Target, the ribosome maturation factor RimM from a Tissierellia bacterium: MIAIGKLVKAVGLKGEIKLYPYSPEPSCYEGCQVFIDGAGYTLDQFRQHKGMGFMKLAGYETIEDIEHLIDQEVFMQRDDITLEEDEYLITELIGTSVVTEDGEKLGLIQDVLSHGGNDILVVQGQEEILIPMVAEFVTDIDLTTGIIVVRLIEGLR

Starting design, a 66-residue minibinder: RSPEERELARLIEAGDYDGLVRFMRRFNPKLADKFKAAVEAGDEDKMERYLLVFMVMLPRYLAANQ

Computed backbone of the complex, before any changes:
Amino acid sequence: MIAIGKLVKAVGLKGEIKLYPYSPEPSCYEGCQVFIDGAGYTLDQFRQHKGMGFMKLAGYETIEDIEHLIDQEVFMQRDDITLEEDEYLITELIGTSVVTEDGEKLGLIQDVLSHGGNDILVVQGQEEILIPMVAEFVTDIDLTTGIIVVRLIEGLR
Amino acid sequence: RSPEERELARLIEAGDYDGLVRFMRRFNPKLADKFKAAVEAGDEDKMERYLLVFMVMLPRYLAANQ
Repeated sequence: MIAIGKLVKAVGLKGEIKLYPYSPEPSCYEGCQVFIDGAGYTLDQFRQHKGMGFMKLAGYETIEDIEHLIDQEVFMQRDDITLEEDEYLITELIGTSVVTEDGEKLGLIQDVLSHGGNDILVVQGQEEILIPMVAEFVTDIDLTTGIIVVRLIEGLR
Repeated sequence: RSPEERELARLIEAGDYDGLVRFMRRFNPKLADKFKAAVEAGDEDKMERYLLVFMVMLPRYLAANQ
């Protein structure tokens, strides 16, 4: 089960719910199964606007129908998630080893601070280091070996 | 410089930590929470590092909104 986002609030009067997505392009599609607080739901509609998601659950048509779901996380089965080659799941980054281009081990990824497809790696070794996940700093990502290669600048450590 | 970059510079110059937290939260709530915790702990090294990371990211956040 992979968390794809958090339900933030009702939108309108017909049971639409605003989703804060944990990744830049959540793998939500019409007819897929989502899980909220251990219960399964069928996704009727999903749309995106300005980095936020908006979902309708089949059979949930009023604010009263969905108000208990607010502030809950939405999960999907990993098998239902399709990723492009250069995409990743945040949960798959956790525990990955981070090294410099010279081979110095910086630590393991403990968290990813995500917003709108612009992620920051939280790396914990002897000390905590935050590394923007951008091409200037992250030069290689190999999740099959569990290694991410970075290039640091002055002040990041 | 964008209006957002000028506002950030003004907040830094003023030492307005509450303003910086609110500004950072507009773009990355989790990073803002880490910065706030560093401020509350008086951890100047973490404050500087988190702010540097935010300054690196701000142009990218602004570009994504176009």

The site comprised target strands carrying L113, H115, N118, I120, V122, E128, L130 and P132, and loops carrying V134, E136, F137 and G155 to R157. The binder's helix 3 lay against L113 and H115, while its helix 4 ran across I120, L130 and P132 to the loops. Nothing was tested at the bench, and all structures and effects on binding were computed.

Design 1 made the replacement L31->Y in helix 3 and ranked far worse than the starting design. The binder's L31 had rested against the target's L113, and with tyrosine there the complex could not be modelled reliably. The larger ring and its hydroxyl may have fitted poorly in a space that suited leucine.

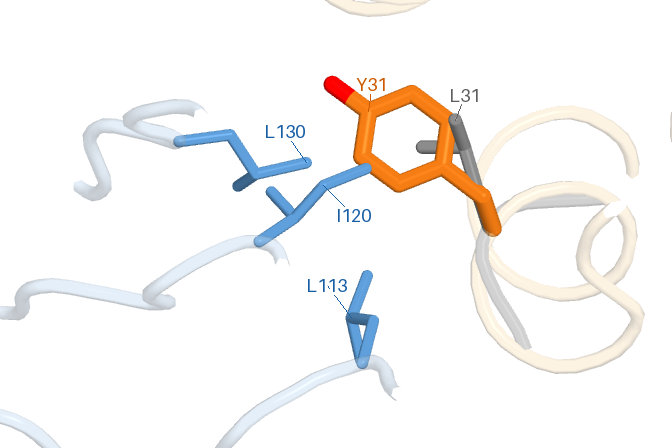
L31->Y laid onto the earlier pose near target L113, I120 and L130, with the old side chain gray, the new one orange and target residues blue. Only one of the repeated predictions is pictured each time, with dashes for its possible hydrogen bonds; the text goes by what most predictions agree on, which may be fewer bonds.

Design 2 combined Y50->S, V53->F and R60->Y in helix 4, and predicted affinity decreased sharply. Y50 had hydrogen-bonded to the target's E128 and leaned on L130, V53 had nestled among I120, L130 and P132, and R60 had paired with E136. No dependable pose emerged. Serine probably lacked the reach of tyrosine and phenylalanine may have crowded the hydrophobic patch, but the effects could not be separated.

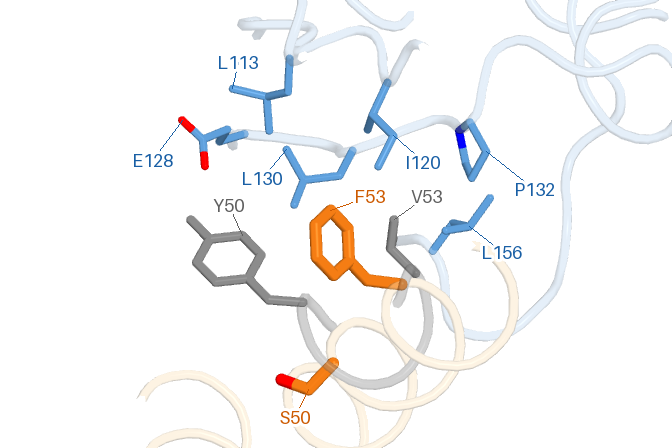
V53->F and Y50->S with target I120, E128, L130 and P132.

Design 3, with L31->G, V56->L and R60->H, was a much poorer predicted binder. Its placement on the target was uncertain. Glycine removed the side chain that had met the target's L113 and may have loosened helix 3. The other replacements altered residues that had faced P132 and F137 (binder V56) and V134 and E136 (binder R60), so none could be singled out.

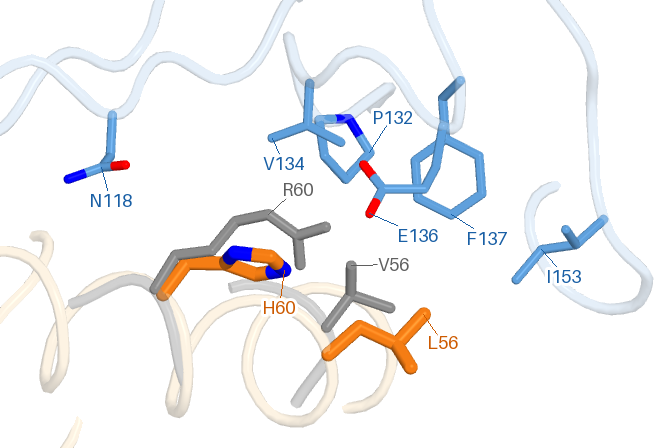
V56->L and R60->H laid onto the earlier pose near target P132, V134, E136 and F137.

Design 4 made the replacement K34->Y in helix 3, and predicted affinity increased. Lysine had lain along the target's L113 and V122 and formed a salt bridge with E128. Tyrosine gave up the bridge, kept both hydrophobic contacts and also reached L130, while the binder's R49 gained contact with L156. Covering these aliphatic side chains with a ring was apparently worth more than the charge pair. This became the best design so far, and Y34 was carried forward.

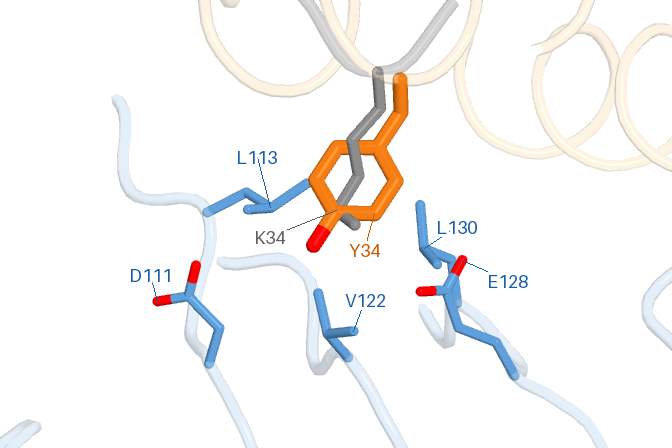
K34->Y with target L113, V122, E128 and L130.

Design 5 introduced R49->A, Y50->I and Y61->V in helix 4, a set predicted to be severely damaging relative to design 4. R49 had formed a salt bridge with the target's E127, hydrogen-bonded to the E128 backbone and touched L156 and R157. Y50 had bonded to E128, and Y61 had rested on N118. No credible pose remained, plausibly because the shorter, nonpolar side chains could supply neither those bonds nor the same reach.

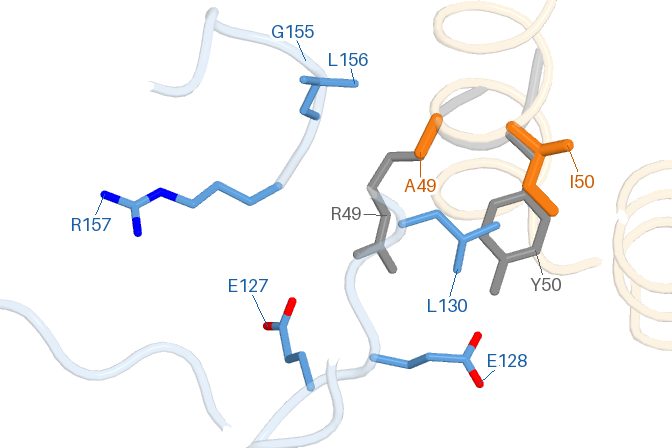
R49->A and Y50->I laid onto the earlier pose near target E127, E128, L130 and R157.

In design 6, P59->R in helix 4 ranked far worse than the best design so far. Neither proline nor arginine made lasting contact with the target. Hydrogen bonds vanished elsewhere, from the binder's F27 backbone to H115, from R49 to the E128 backbone and from Y50 to E128. Removing a proline may have changed how the helix lay, but the local contacts did not explain the result.

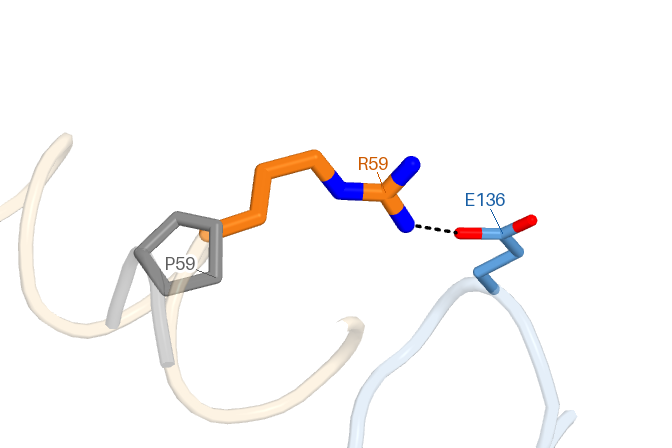
P59->R with target E136.

Design 7 carried Y34->Q, and predicted affinity decreased steeply. Where tyrosine had covered the target's L113, V122 and L130, glutamine only brushed L113, V122 and E128. The binder's R49 also lost its salt bridge to E127. A smaller, polar amide seemed a poor cover for this hydrophobic surface.

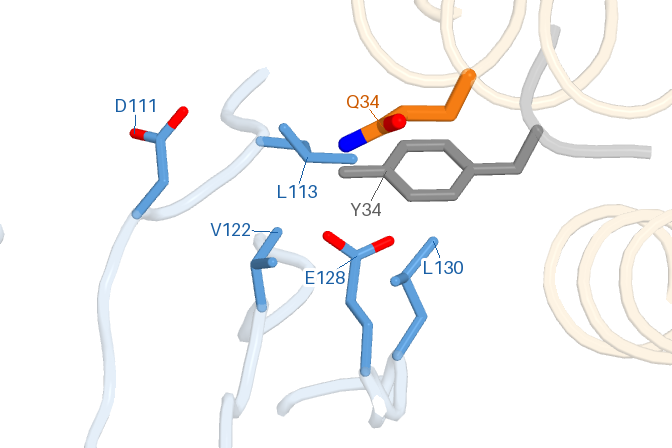
Y34->Q with target L113, V122, E128 and L130.

Design 8, Y34->M, was a poorer predicted binder than design 4, though by less than the glutamine variant. Methionine held the target's L113 and L130 but missed V122. The binder's N28 lost contact with H115, and R49 lost its bonds to E127 and the E128 backbone. Hydrophobic character evidently helped at position 34, but a flexible chain did not seem to match the broad ring.

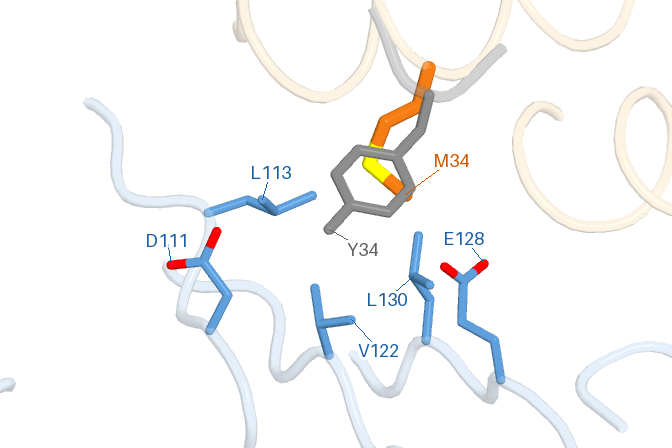
Y34->M with target L113, V122 and L130.

Design 9 brought together K30->V, Y34->R and L52->K and ranked worse. V30 still met the target's L113. R34 also touched L113 and formed salt bridges with D111 and E128, but left V122 and L130, while K52 only grazed G155, where leucine had lain against both G155 and L156. The binder's N28 and R49 lost the same contacts as in design 8. The new charge pairs apparently could not offset these losses.

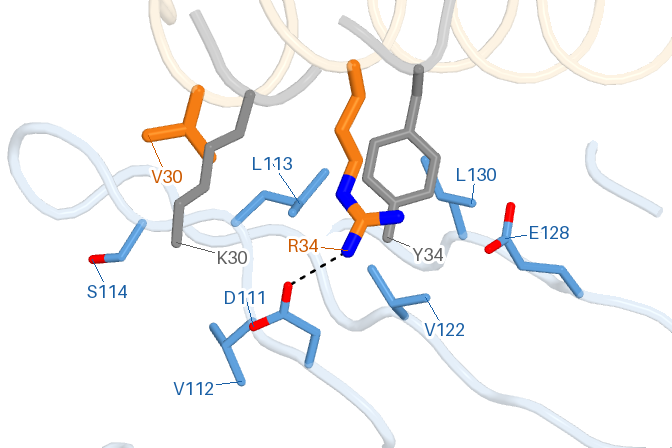
Y34->R and K30->V with target D111, L113, V122, E128 and L130.

For design 10, with V53->E, M57->Y and A64->W in helix 4, predicted affinity decreased greatly. The binding pose was left unresolved. Glutamate would have put a charge among the target's I120, L130 and P132, a likely penalty. However, tyrosine also added bulk where M57 had fitted against N118, I120 and P132, as did tryptophan where A64 had just reached N118.

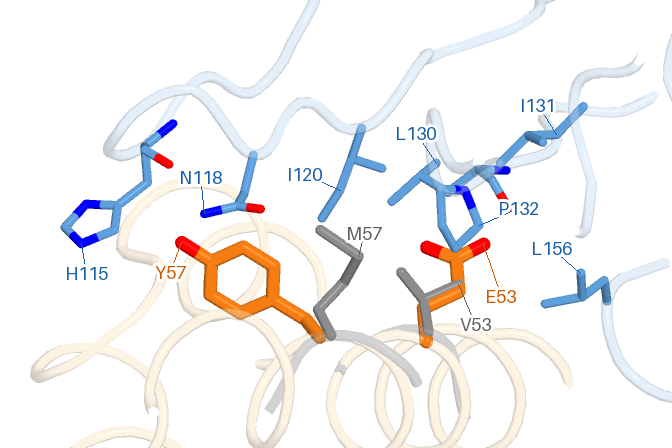
M57->Y and V53->E laid onto the earlier pose near target N118, I120, L130 and P132.

The replacements in design 11, V53->I, R60->M and Y61->S, were together predicted to be damaging. I53 kept valine's contacts and added the target's L156, and S61 hydrogen-bonded to N118. M60 stayed on V134 but could not pair with E136. The binder's R49 lost its bonds to E127 and the E128 backbone, and V56 came away from P132. The lost interactions may have outweighed the added ones.

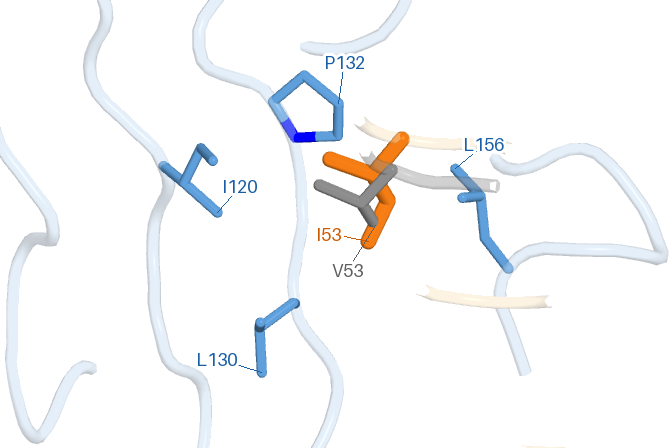
V53->I with target I120, L130, P132 and L156.

Design 12 combined Y34->N, L52->T and R60->Y and ranked worse than design 4. N34 scarcely reached the target's L113, and T52 scarcely reached G155. Y60 kept V134 and exchanged the salt bridge with E136 for a hydrogen bond. The binder's N28 gained a bond to the L113 backbone, but R49 left L156 and R157, and V56 left P132. Reduced hydrophobic cover at positions 34 and 52 was a plausible cause.

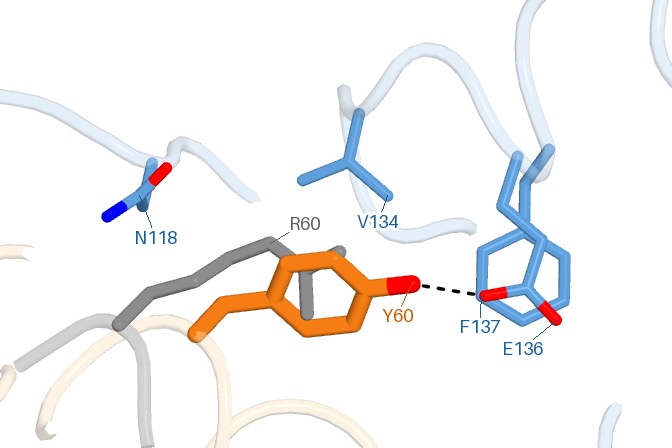
R60->Y with target V134, E136 and F137.

Design 13, with N28->A, L31->H and V53->I, was a far poorer predicted binder. N28, in the loop before helix 3, had touched the target's H115, and L31 lay against I120 in design 4. No trustworthy pose was obtained. Since I53 had been accommodated in design 11, the polar ring at 31 or the loss of N28 seemed the likelier cause.

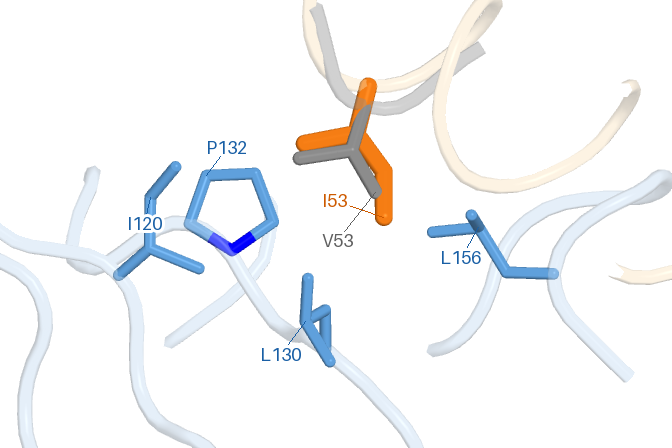
V53->I with target I120, L130, P132 and L156.

Design 14 introduced K30->R, K36->R and V56->I, and predicted affinity increased over design 4. R30 kept lysine's contact with the target's L113 and added a salt bridge to D111 and a hydrogen bond to the V112 backbone, as a guanidinium group's multiple donors allow. I56 retained P132 and F137 and extended to L156. Position 36 stayed off the interface, and the binder's N28 lost contact with H115. Either R30 or I56 could have supplied the gain. All three replacements were kept in the new best design so far.

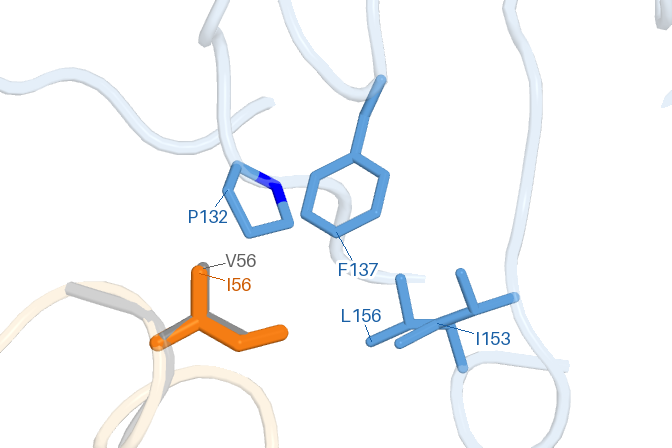
V56->I with target P132, F137, I153 and L156.

Design 15 made the replacements L31->S, R49->K and R60->A and ranked worse than design 14. S31 hardly touched the target's L113 and I120. K49 remained on R157 and bonded to its backbone, but lost arginine's links to E127, E128 and L156. A60 gave up V134 and E136, and the binder's Y61 lost a contact with H115. Each shorter side chain covered less of the target, so the cost may have been shared.

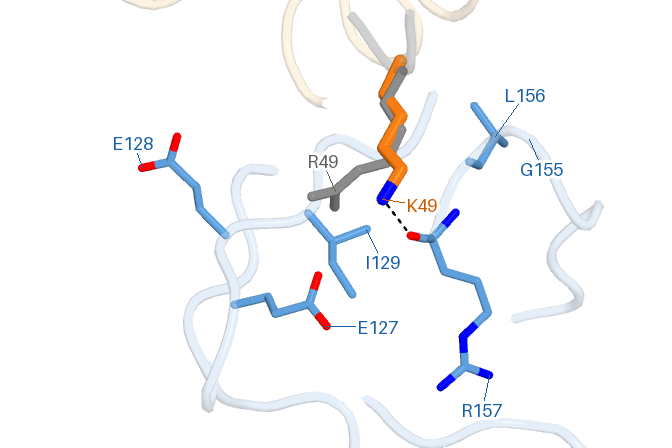
R49->K with target E127, E128, L156 and R157.

Design 16 combined E48->R, P59->R and R60->H in helix 4 and was predicted to be advantageous over design 14. R59 took over the salt bridge to the target's E136, while H60 lay against V134 and E136 and hydrogen-bonded to the latter. R48 only skimmed G155. The backbone bond from the binder's F27 moved from H115 to N118, N28 bonded to the backbones of L113 and N118, and Y34 lost contact with V122 and E128. P59->R alone had ranked far worse in design 6, so its effect seemed to depend on context, perhaps on R60 no longer occupying E136. All three replacements were kept.

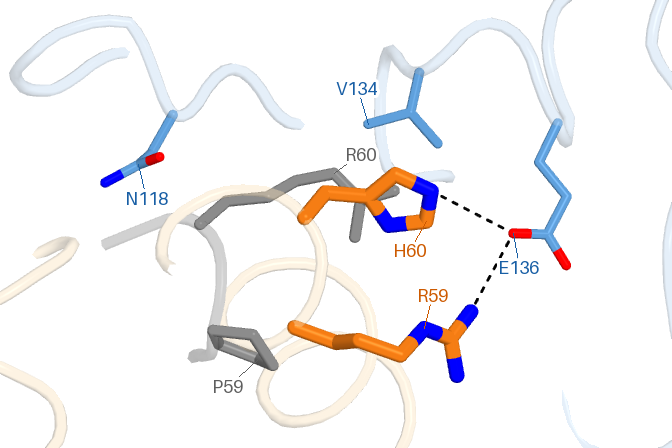
R60->H and P59->R with target N118, V134 and E136.

Design 16 was the best overall, ranking far better than the start with a confidently modelled interface. It carried K30->R, K34->Y, K36->R, E48->R, V56->I, P59->R and R60->H.

Final design: RSPEERELARLIEAGDYDGLVRFMRRFNPRLADYFRAAVEAGDEDKMRRYLLVFMIMLRHYLAANQ

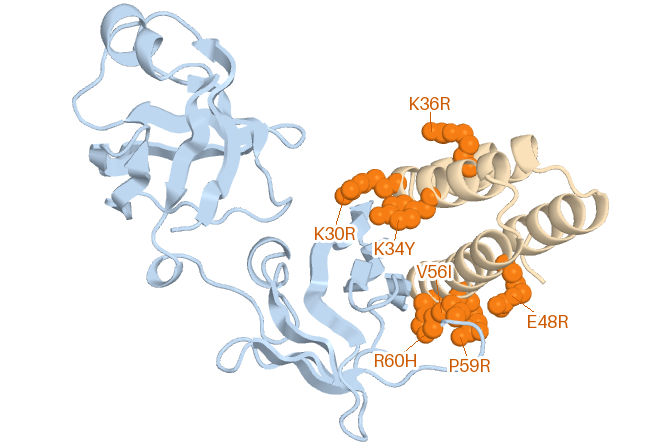
The final complex, with the target pale blue, the binder pale orange and side chains that differ from the start as orange spheres.

For this target, the predictions favored a hydrophobic core of contacts. Tyrosine at binder position 34, over the target's L113 and L130, had the clearest support from single replacements. Aliphatic side chains made up much of the rest: L31 on I120, V53 among I120, L130 and P132, I56 on P132 and F137, and L52 on G155 and L156. Around them, the favored design placed R30 at the target's D111, R49 and Y50 at E128, and R59 with H60 at E136, while F27 and N28 made hydrogen bonds and M57 and Y61 rested on N118.

The predictions argued against tyrosine at 31, glutamine or methionine at 34, and arginine at 59 as a lone change. Evidence from combined replacements, and therefore less certain, also argued against small or polar residues at 31 and 52, a charge or large ring at 53, and shortening R49 or Y50.